The starting design was a 115-residue nanobody (VHH) modelled against an immunity protein Imm33 domain-containing protein from Oceanospirillales.

Target sequence: MMNSGVEQAQGHLCLASSLILNERPLPIRFFYKEDPQHANDTGFRFYSGQETDEFLMEENAACVAPLDCMERLDPSIRELVQRSEVGSVWERLPDSNDWVPVYDYQIPD

Starting nanobody: QLQLVESGGGLVQAGGSMRLSCAASRNASAGWPGWHRQAPGKQRELVAKILFSRSAYADSVKGRFTISRDNTKNTVYLQMNSLKVEDTAVYYCAATDWDENELYWGQGTQVTVSS

All structures and outcomes below came from computational prediction, and none was measured in an experiment. Residues were numbered sequentially along each chain, not by an antibody scheme.

In the starting model, binder F52 of CDR2 lay among target L15, A16, S17, R45, Y47, L56 and A62. Binder L46, K49, L51, R54 and A56 lined the target stretch from D53 to A62. Binder W32 of CDR1 rested on target L15 and A62–V64, while W98 of CDR3 covered target L13–L15, H38, D41 and V64. Each step was made on the best design up to that point, called the template.

## Step 1: S29→D

The CDR1 change S29→D left predicted affinity about the same. The serine had grazed target H38, and the aspartate only brushed target Q37, which suggested a peripheral position. Binder R54 gained a hydrogen bond to the backbone of target E51 without evident benefit, and the template was kept.

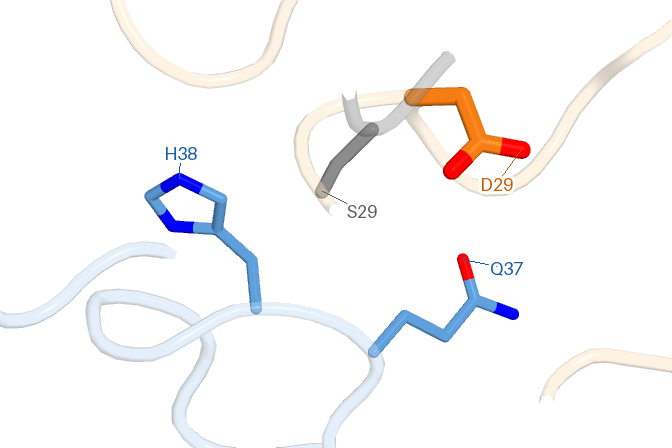
S29→D near target Q37 and H38, with the old side chain in gray, the new one in orange and target residues in blue. In every panel, a dashed line is a polar contact in that particular model; the discussion ignores those that don't recur across predictions.

## Step 2: A28→V and W32→Y

Together, A28→V and W32→Y in CDR1 gave a predicted loss and were discarded. Binder A28 had made no consistent contact, whereas W32 had lain against target L15, A62, C63 and V64. The variant could not be placed reliably. The smaller, more polar tyrosine may have suited that nonpolar patch less well, but this step did not separate the two changes.

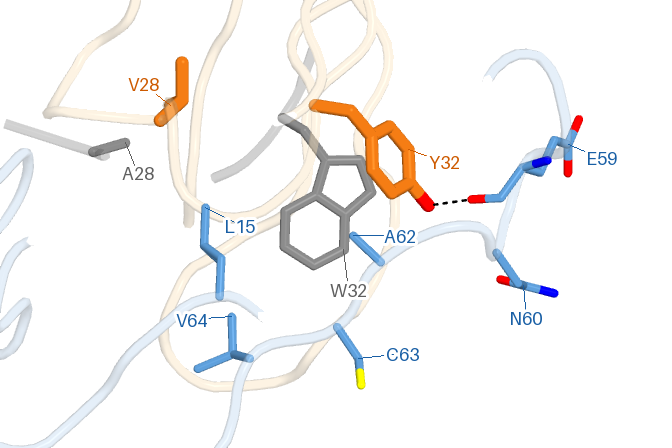
W32→Y and A28→V, with target L15, E59, N60, A62, C63 and V64.

## Step 3: S29→H and S53→V

Predicted affinity decreased with S29→H in CDR1 and S53→V in CDR2, so neither was retained. Binder S29 had been marginal, but S53 had hydrogen-bonded to target E34 and touched P108. No dependable pose emerged. A branched valine might have crowded this spot, although the histidine could also have contributed.

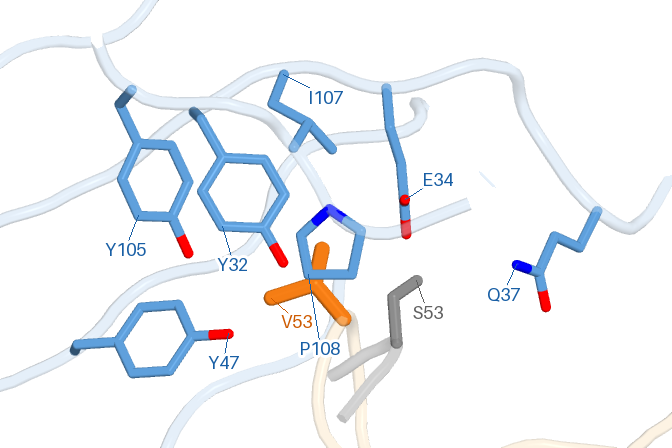
S53→V laid onto the earlier design's pose, with target residues including Y32, E34, I107 and P108.

## Step 4: R54→I

R54→I in CDR2 was expected to reduce affinity and was not adopted. The arginine had formed a salt bridge with target D53 and leaned on target L56. Isoleucine offered a nonpolar surface but neither the charge nor the reach of arginine. Loss of the ion pair was therefore a likely cause, though the variant's placement was uncertain.

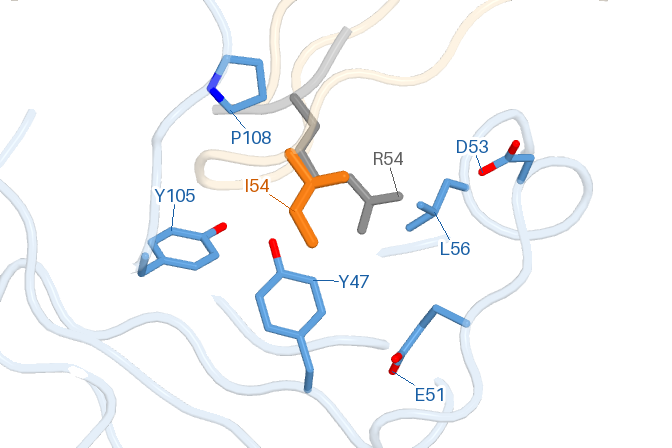
R54→I, with target residues including E51, D53 and L56.

## Step 5: S29→N

S29→N made no appreciable difference to predicted affinity, and the template stood. Like the aspartate before it, the asparagine exchanged a glancing contact with target H38 for one with Q37. The similar results for a charged and a neutral side chain implied that this edge of CDR1 contributed little.

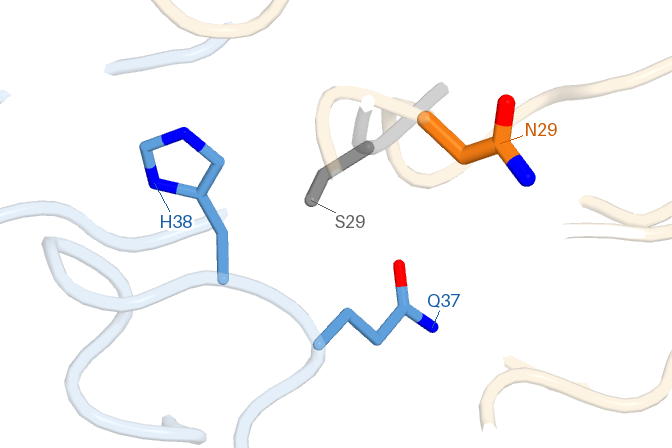
S29→N beside target Q37 and H38.

## Step 6: A56→D

A predicted loss followed A56→D in CDR2, and the change was dropped. The alanine had sat against target M57, and the aspartate variant had no well-defined binding mode. A carboxylate was plausibly a poor partner for the methionine, and it may also have been repelled by nearby target D53.

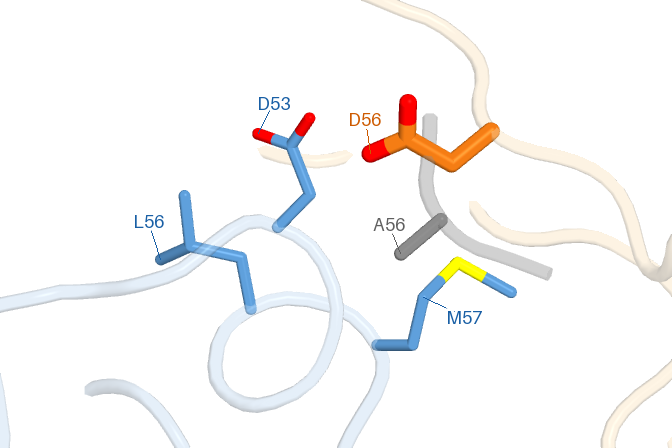
Binder A56→D, with target D53, L56 and M57.

## Step 7: Y57→M

With Y57→M in the binder's CDR2, predicted affinity decreased, so the tyrosine stayed. It had only skimmed target M57, and the variant could not be positioned with confidence. The contacts did not explain this result.

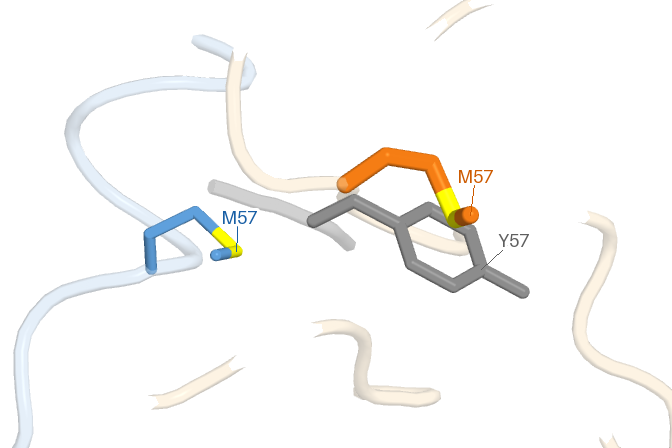
Binder Y57→M near target M57.

## Step 8: W32→Y

Made alone, W32→Y produced a predicted loss and was set aside. This change was thus sufficient for a loss without the A28→V that accompanied it in step 2. The pose was again unresolved, so it remained an inference that a phenol, with its polar hydroxyl, fitted target L15, A62, C63 and V64 less well than the indole had.

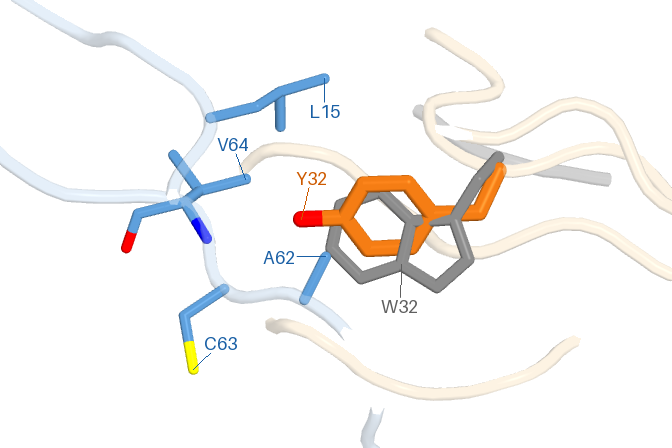
Binder W32→Y, with target L15, A62, C63 and V64.

## Step 9: F52→W

F52→W in CDR2 decreased predicted affinity and was not kept. The phenylalanine had been surrounded by target L15, A16, S17, R45, Y47, L56 and A62, with backbone hydrogen bonds to target Y32 and Y47. The model gave no trustworthy arrangement for the variant. The larger double ring may have exceeded the room available at this site.

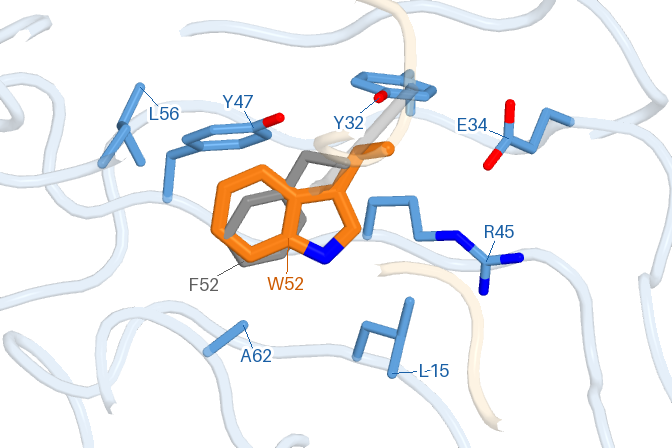
F52→W among target L15, Y32, E34, R45, Y47, L56 and A62.

## Step 10: W32→G and A56→L

Combining W32→G with A56→L gave a predicted gain, and this variant became the template. Glycine gave up the tryptophan's contacts with target L15 and A62–V64. Where the alanine had reached only target M57, the leucine lay across target D53, L56 and M57, and binder K49 also came to rest on M57.

Fuller nonpolar coverage of this helical surface was a plausible source of the gain, but neither change was tested alone. Removing the side chain at binder position 32 might also have let the loops settle in a way that tyrosine did not allow. In either case, the tryptophan proved dispensable in this combination despite its broad contact.

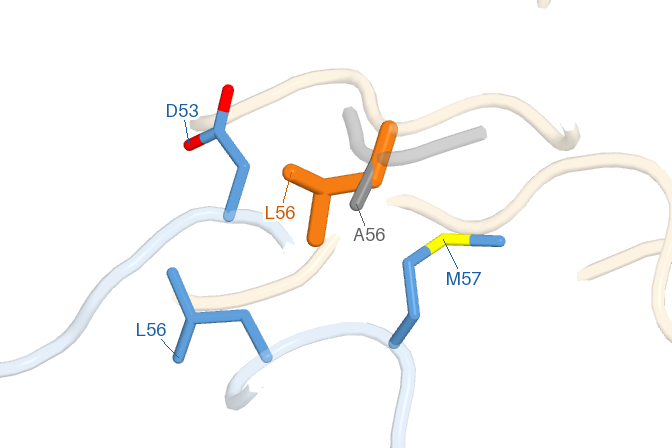
Binder A56→L, with target D53, L56 and M57.

## Step 11: N27→Y and L56→T

The binder changes N27→Y and L56→T brought a large predicted loss, and both were rejected. N27 in CDR1 had hydrogen-bonded to the backbone of target Q37, and the leucine had covered target D53, L56 and M57. No reliable complex was obtained. The shorter, polar threonine probably covered the helix less well, and tyrosine may have broken the backbone bond, but their shares were unknown.

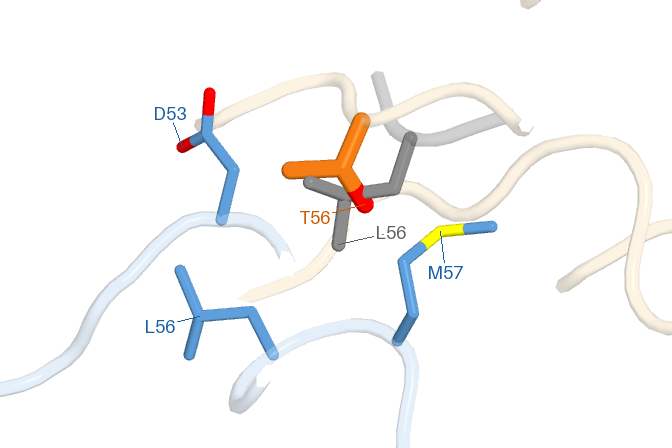
Binder L56→T, with target D53, L56 and M57.

## Step 12: P33→S and N101→Q

Predicted affinity held roughly steady after P33→S in CDR1 and N101→Q in CDR3, leaving the template as it was. Neither residue at binder position 33 engaged the target consistently. The glutamine kept the asparagine's contact with target V64 and added a hydrogen bond to its backbone, while binder F52 lost its backbone hydrogen bond to target Y32. These differences may have cancelled or simply been minor.

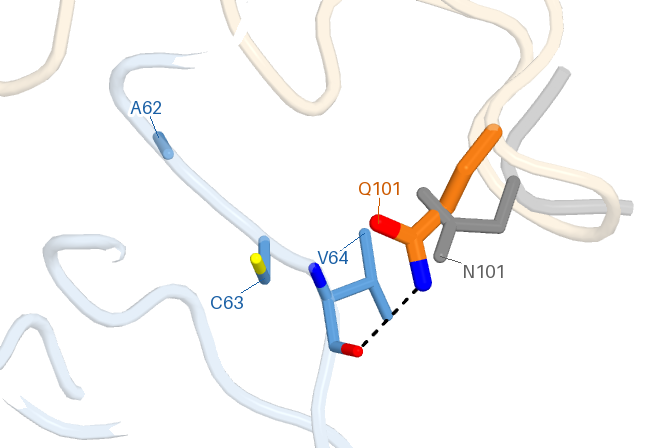
N101→Q beside target A62, C63 and V64.

## Step 13: F52→H and Y57→W

The CDR2 pair F52→H and Y57→W was expected to reduce affinity sharply and went no further. In the template, binder F52 had contacted target L15, A16, R45, Y47, L56 and A62, whereas Y57 had scarcely reached target M57. The variant's orientation was undetermined. A polar imidazole in the phenylalanine's largely nonpolar site seemed the likelier cause, but step 7 had shown that position 57 could matter too.

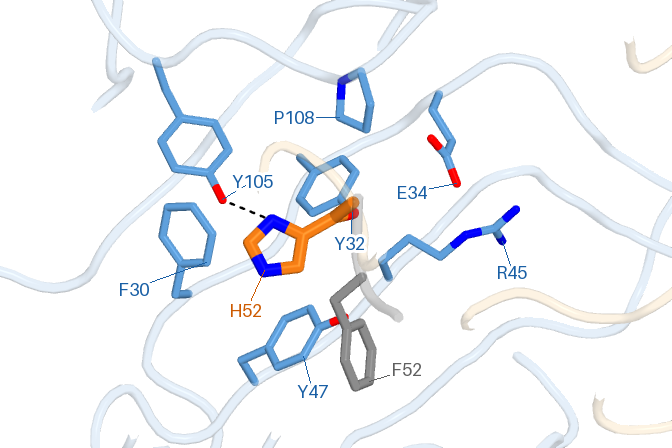
F52→H, with target residues including Y32, E34, R45 and Y47.

## Step 14: L51→Y and W98→N

Predicted affinity decreased steeply when L51→Y in CDR2 was paired with W98→N in CDR3, and the template was retained. Binder L51 had rested on target L56 and A62, and W98 had spanned target L13, C14, L15, H38, D41 and V64. Asparagine was unlikely to replace so broad a surface, and tyrosine may have been too bulky for the leucine's place. Without a credible pose or separate tests, the loss could not be assigned to either.

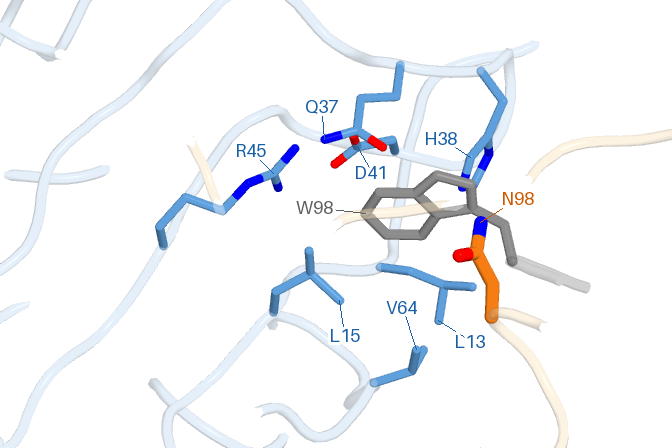
W98→N, with target L13, L15, Q37, H38, D41, R45 and V64.

## Step 15: S53→G

S53→G in CDR2 was expected to enhance affinity and was carried into the template. The serine's hydrogen bond to target E34 disappeared, and the glycine made only light contact with target Y32 and P108. Binder F52 also lost its backbone hydrogen bond to target Y32, so the contacts did not account for the gain. Glycine may have relieved crowding or backbone strain in the loop, which would also fit the loss seen when valine was among the changes in step 3.

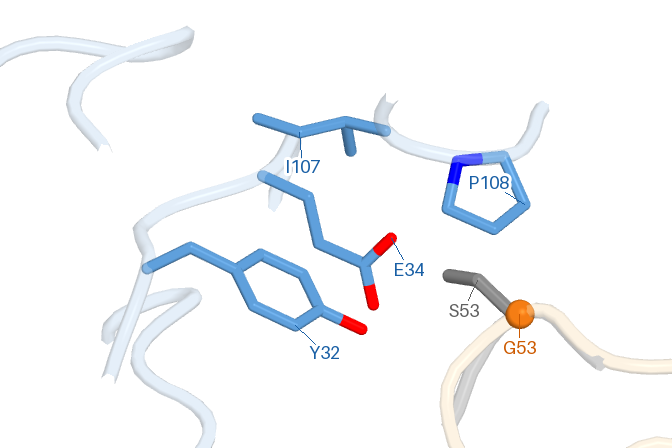
S53→G near target Y32, E34, I107 and P108.

## Step 16: N101→Q

On its own, N101→Q was essentially neutral for predicted affinity and was not taken forward. In this template the asparagine both touched target V64 and hydrogen-bonded to its backbone, and the glutamine kept only the packing. Binder R54 gained a hydrogen bond to the backbone of target E51 and binder D99 gained one to target H38, while binder L103 lost contact with target E59. As in step 12, either amide appeared adequate beside V64.

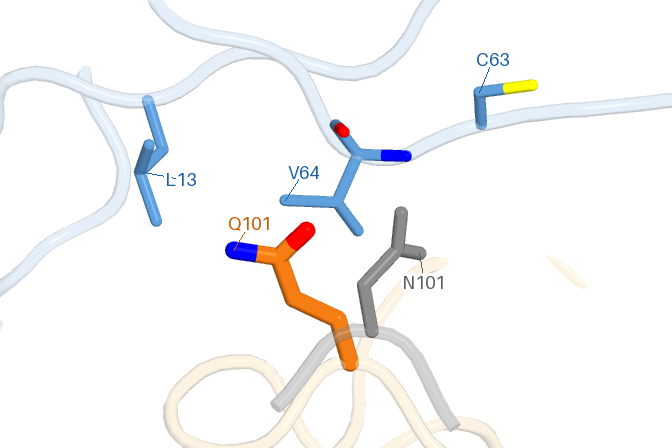
N101→Q, with target L13, C63 and V64.

## Step 17: G31→I

Predicted affinity increased with G31→I in CDR1, which joined the template. The glycine had hardly reached target L15, whereas the isoleucine packed against it. The added contact between two aliphatic side chains probably buried more nonpolar surface, and it appeared to outweigh a lost contact between binder W98 and target Q37.

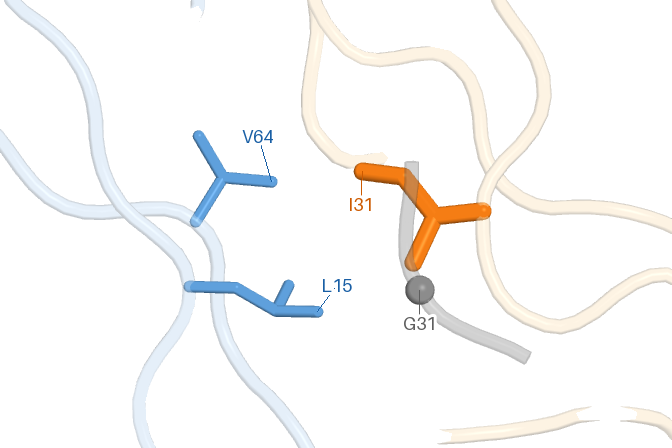
G31→I, with target L15 and V64.

## Step 18: R54→N

R54→N resulted in a predicted loss, and the arginine was kept. Its salt bridge with target D53 and its contact with target L56 both vanished, as the short, neutral asparagine found no stable partner. Together with step 4, this suggested that neither a nonpolar nor a polar side chain of shorter reach could stand in for a long, positively charged one.

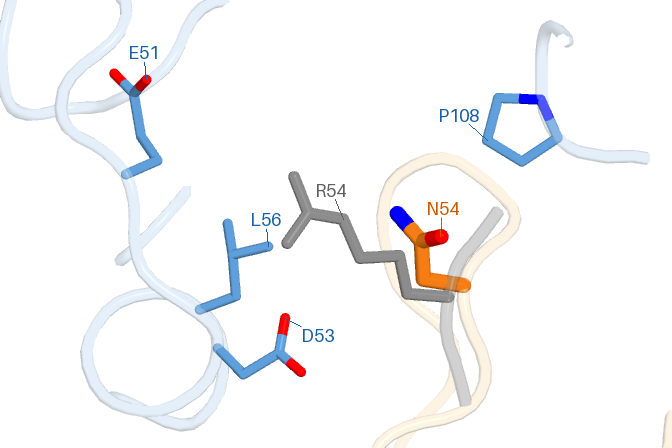
R54→N, with target E51, D53, L56 and P108.

## The final design and the target's preferences

The best design was the template from step 17, carrying G31→I, W32→G, S53→G and A56→L. It showed a large predicted gain over the start, and its interface was modelled with moderate confidence.

Final nanobody: QLQLVESGGGLVQAGGSMRLSCAASRNASAIGPGWHRQAPGKQRELVAKILFGRSLYADSVKGRFTISRDNTKNTVYLQMNSLKVEDTAVYYCAATDWDENELYWGQGTQVTVSS

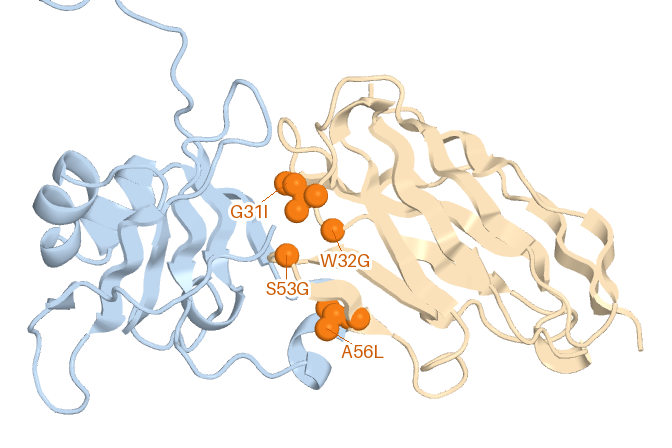
The whole final complex, with the target in pale blue, the binder in pale orange and the side chains that differ from the start as orange spheres.

The predictions favored an interface built on two binder aromatics, with F52 against target L15, S17, Y47, L56 and A62, and W98 across target L13–L15, H38, D41 and V64. Around them they favored aliphatic side chains: binder I31 on target L15, and binder L46, L51 and L56 over the surface around target L56 and M57. The support for binder L51, L56 and W98 came from contacts and paired changes only, and L46 was never varied.

Among polar contacts, the predictions most clearly favored binder R54 opposite target D53. Hydrogen bonds from binder K49 to the backbone of target L56 and E58, and from binder D99 to target N40, were present in the final model but untested. Glycine was preferred at binder position 53 and accepted at 32 alongside leucine at 56, while positions 29 and 101 tolerated modest polar substitutions.

On the binder, the predictions argued against enlarging F52, replacing R54 with a shorter neutral residue, and placing tyrosine at 32, aspartate at 56 or methionine at 57. Less directly, they also disfavored smaller polar residues in place of F52, L56 or W98.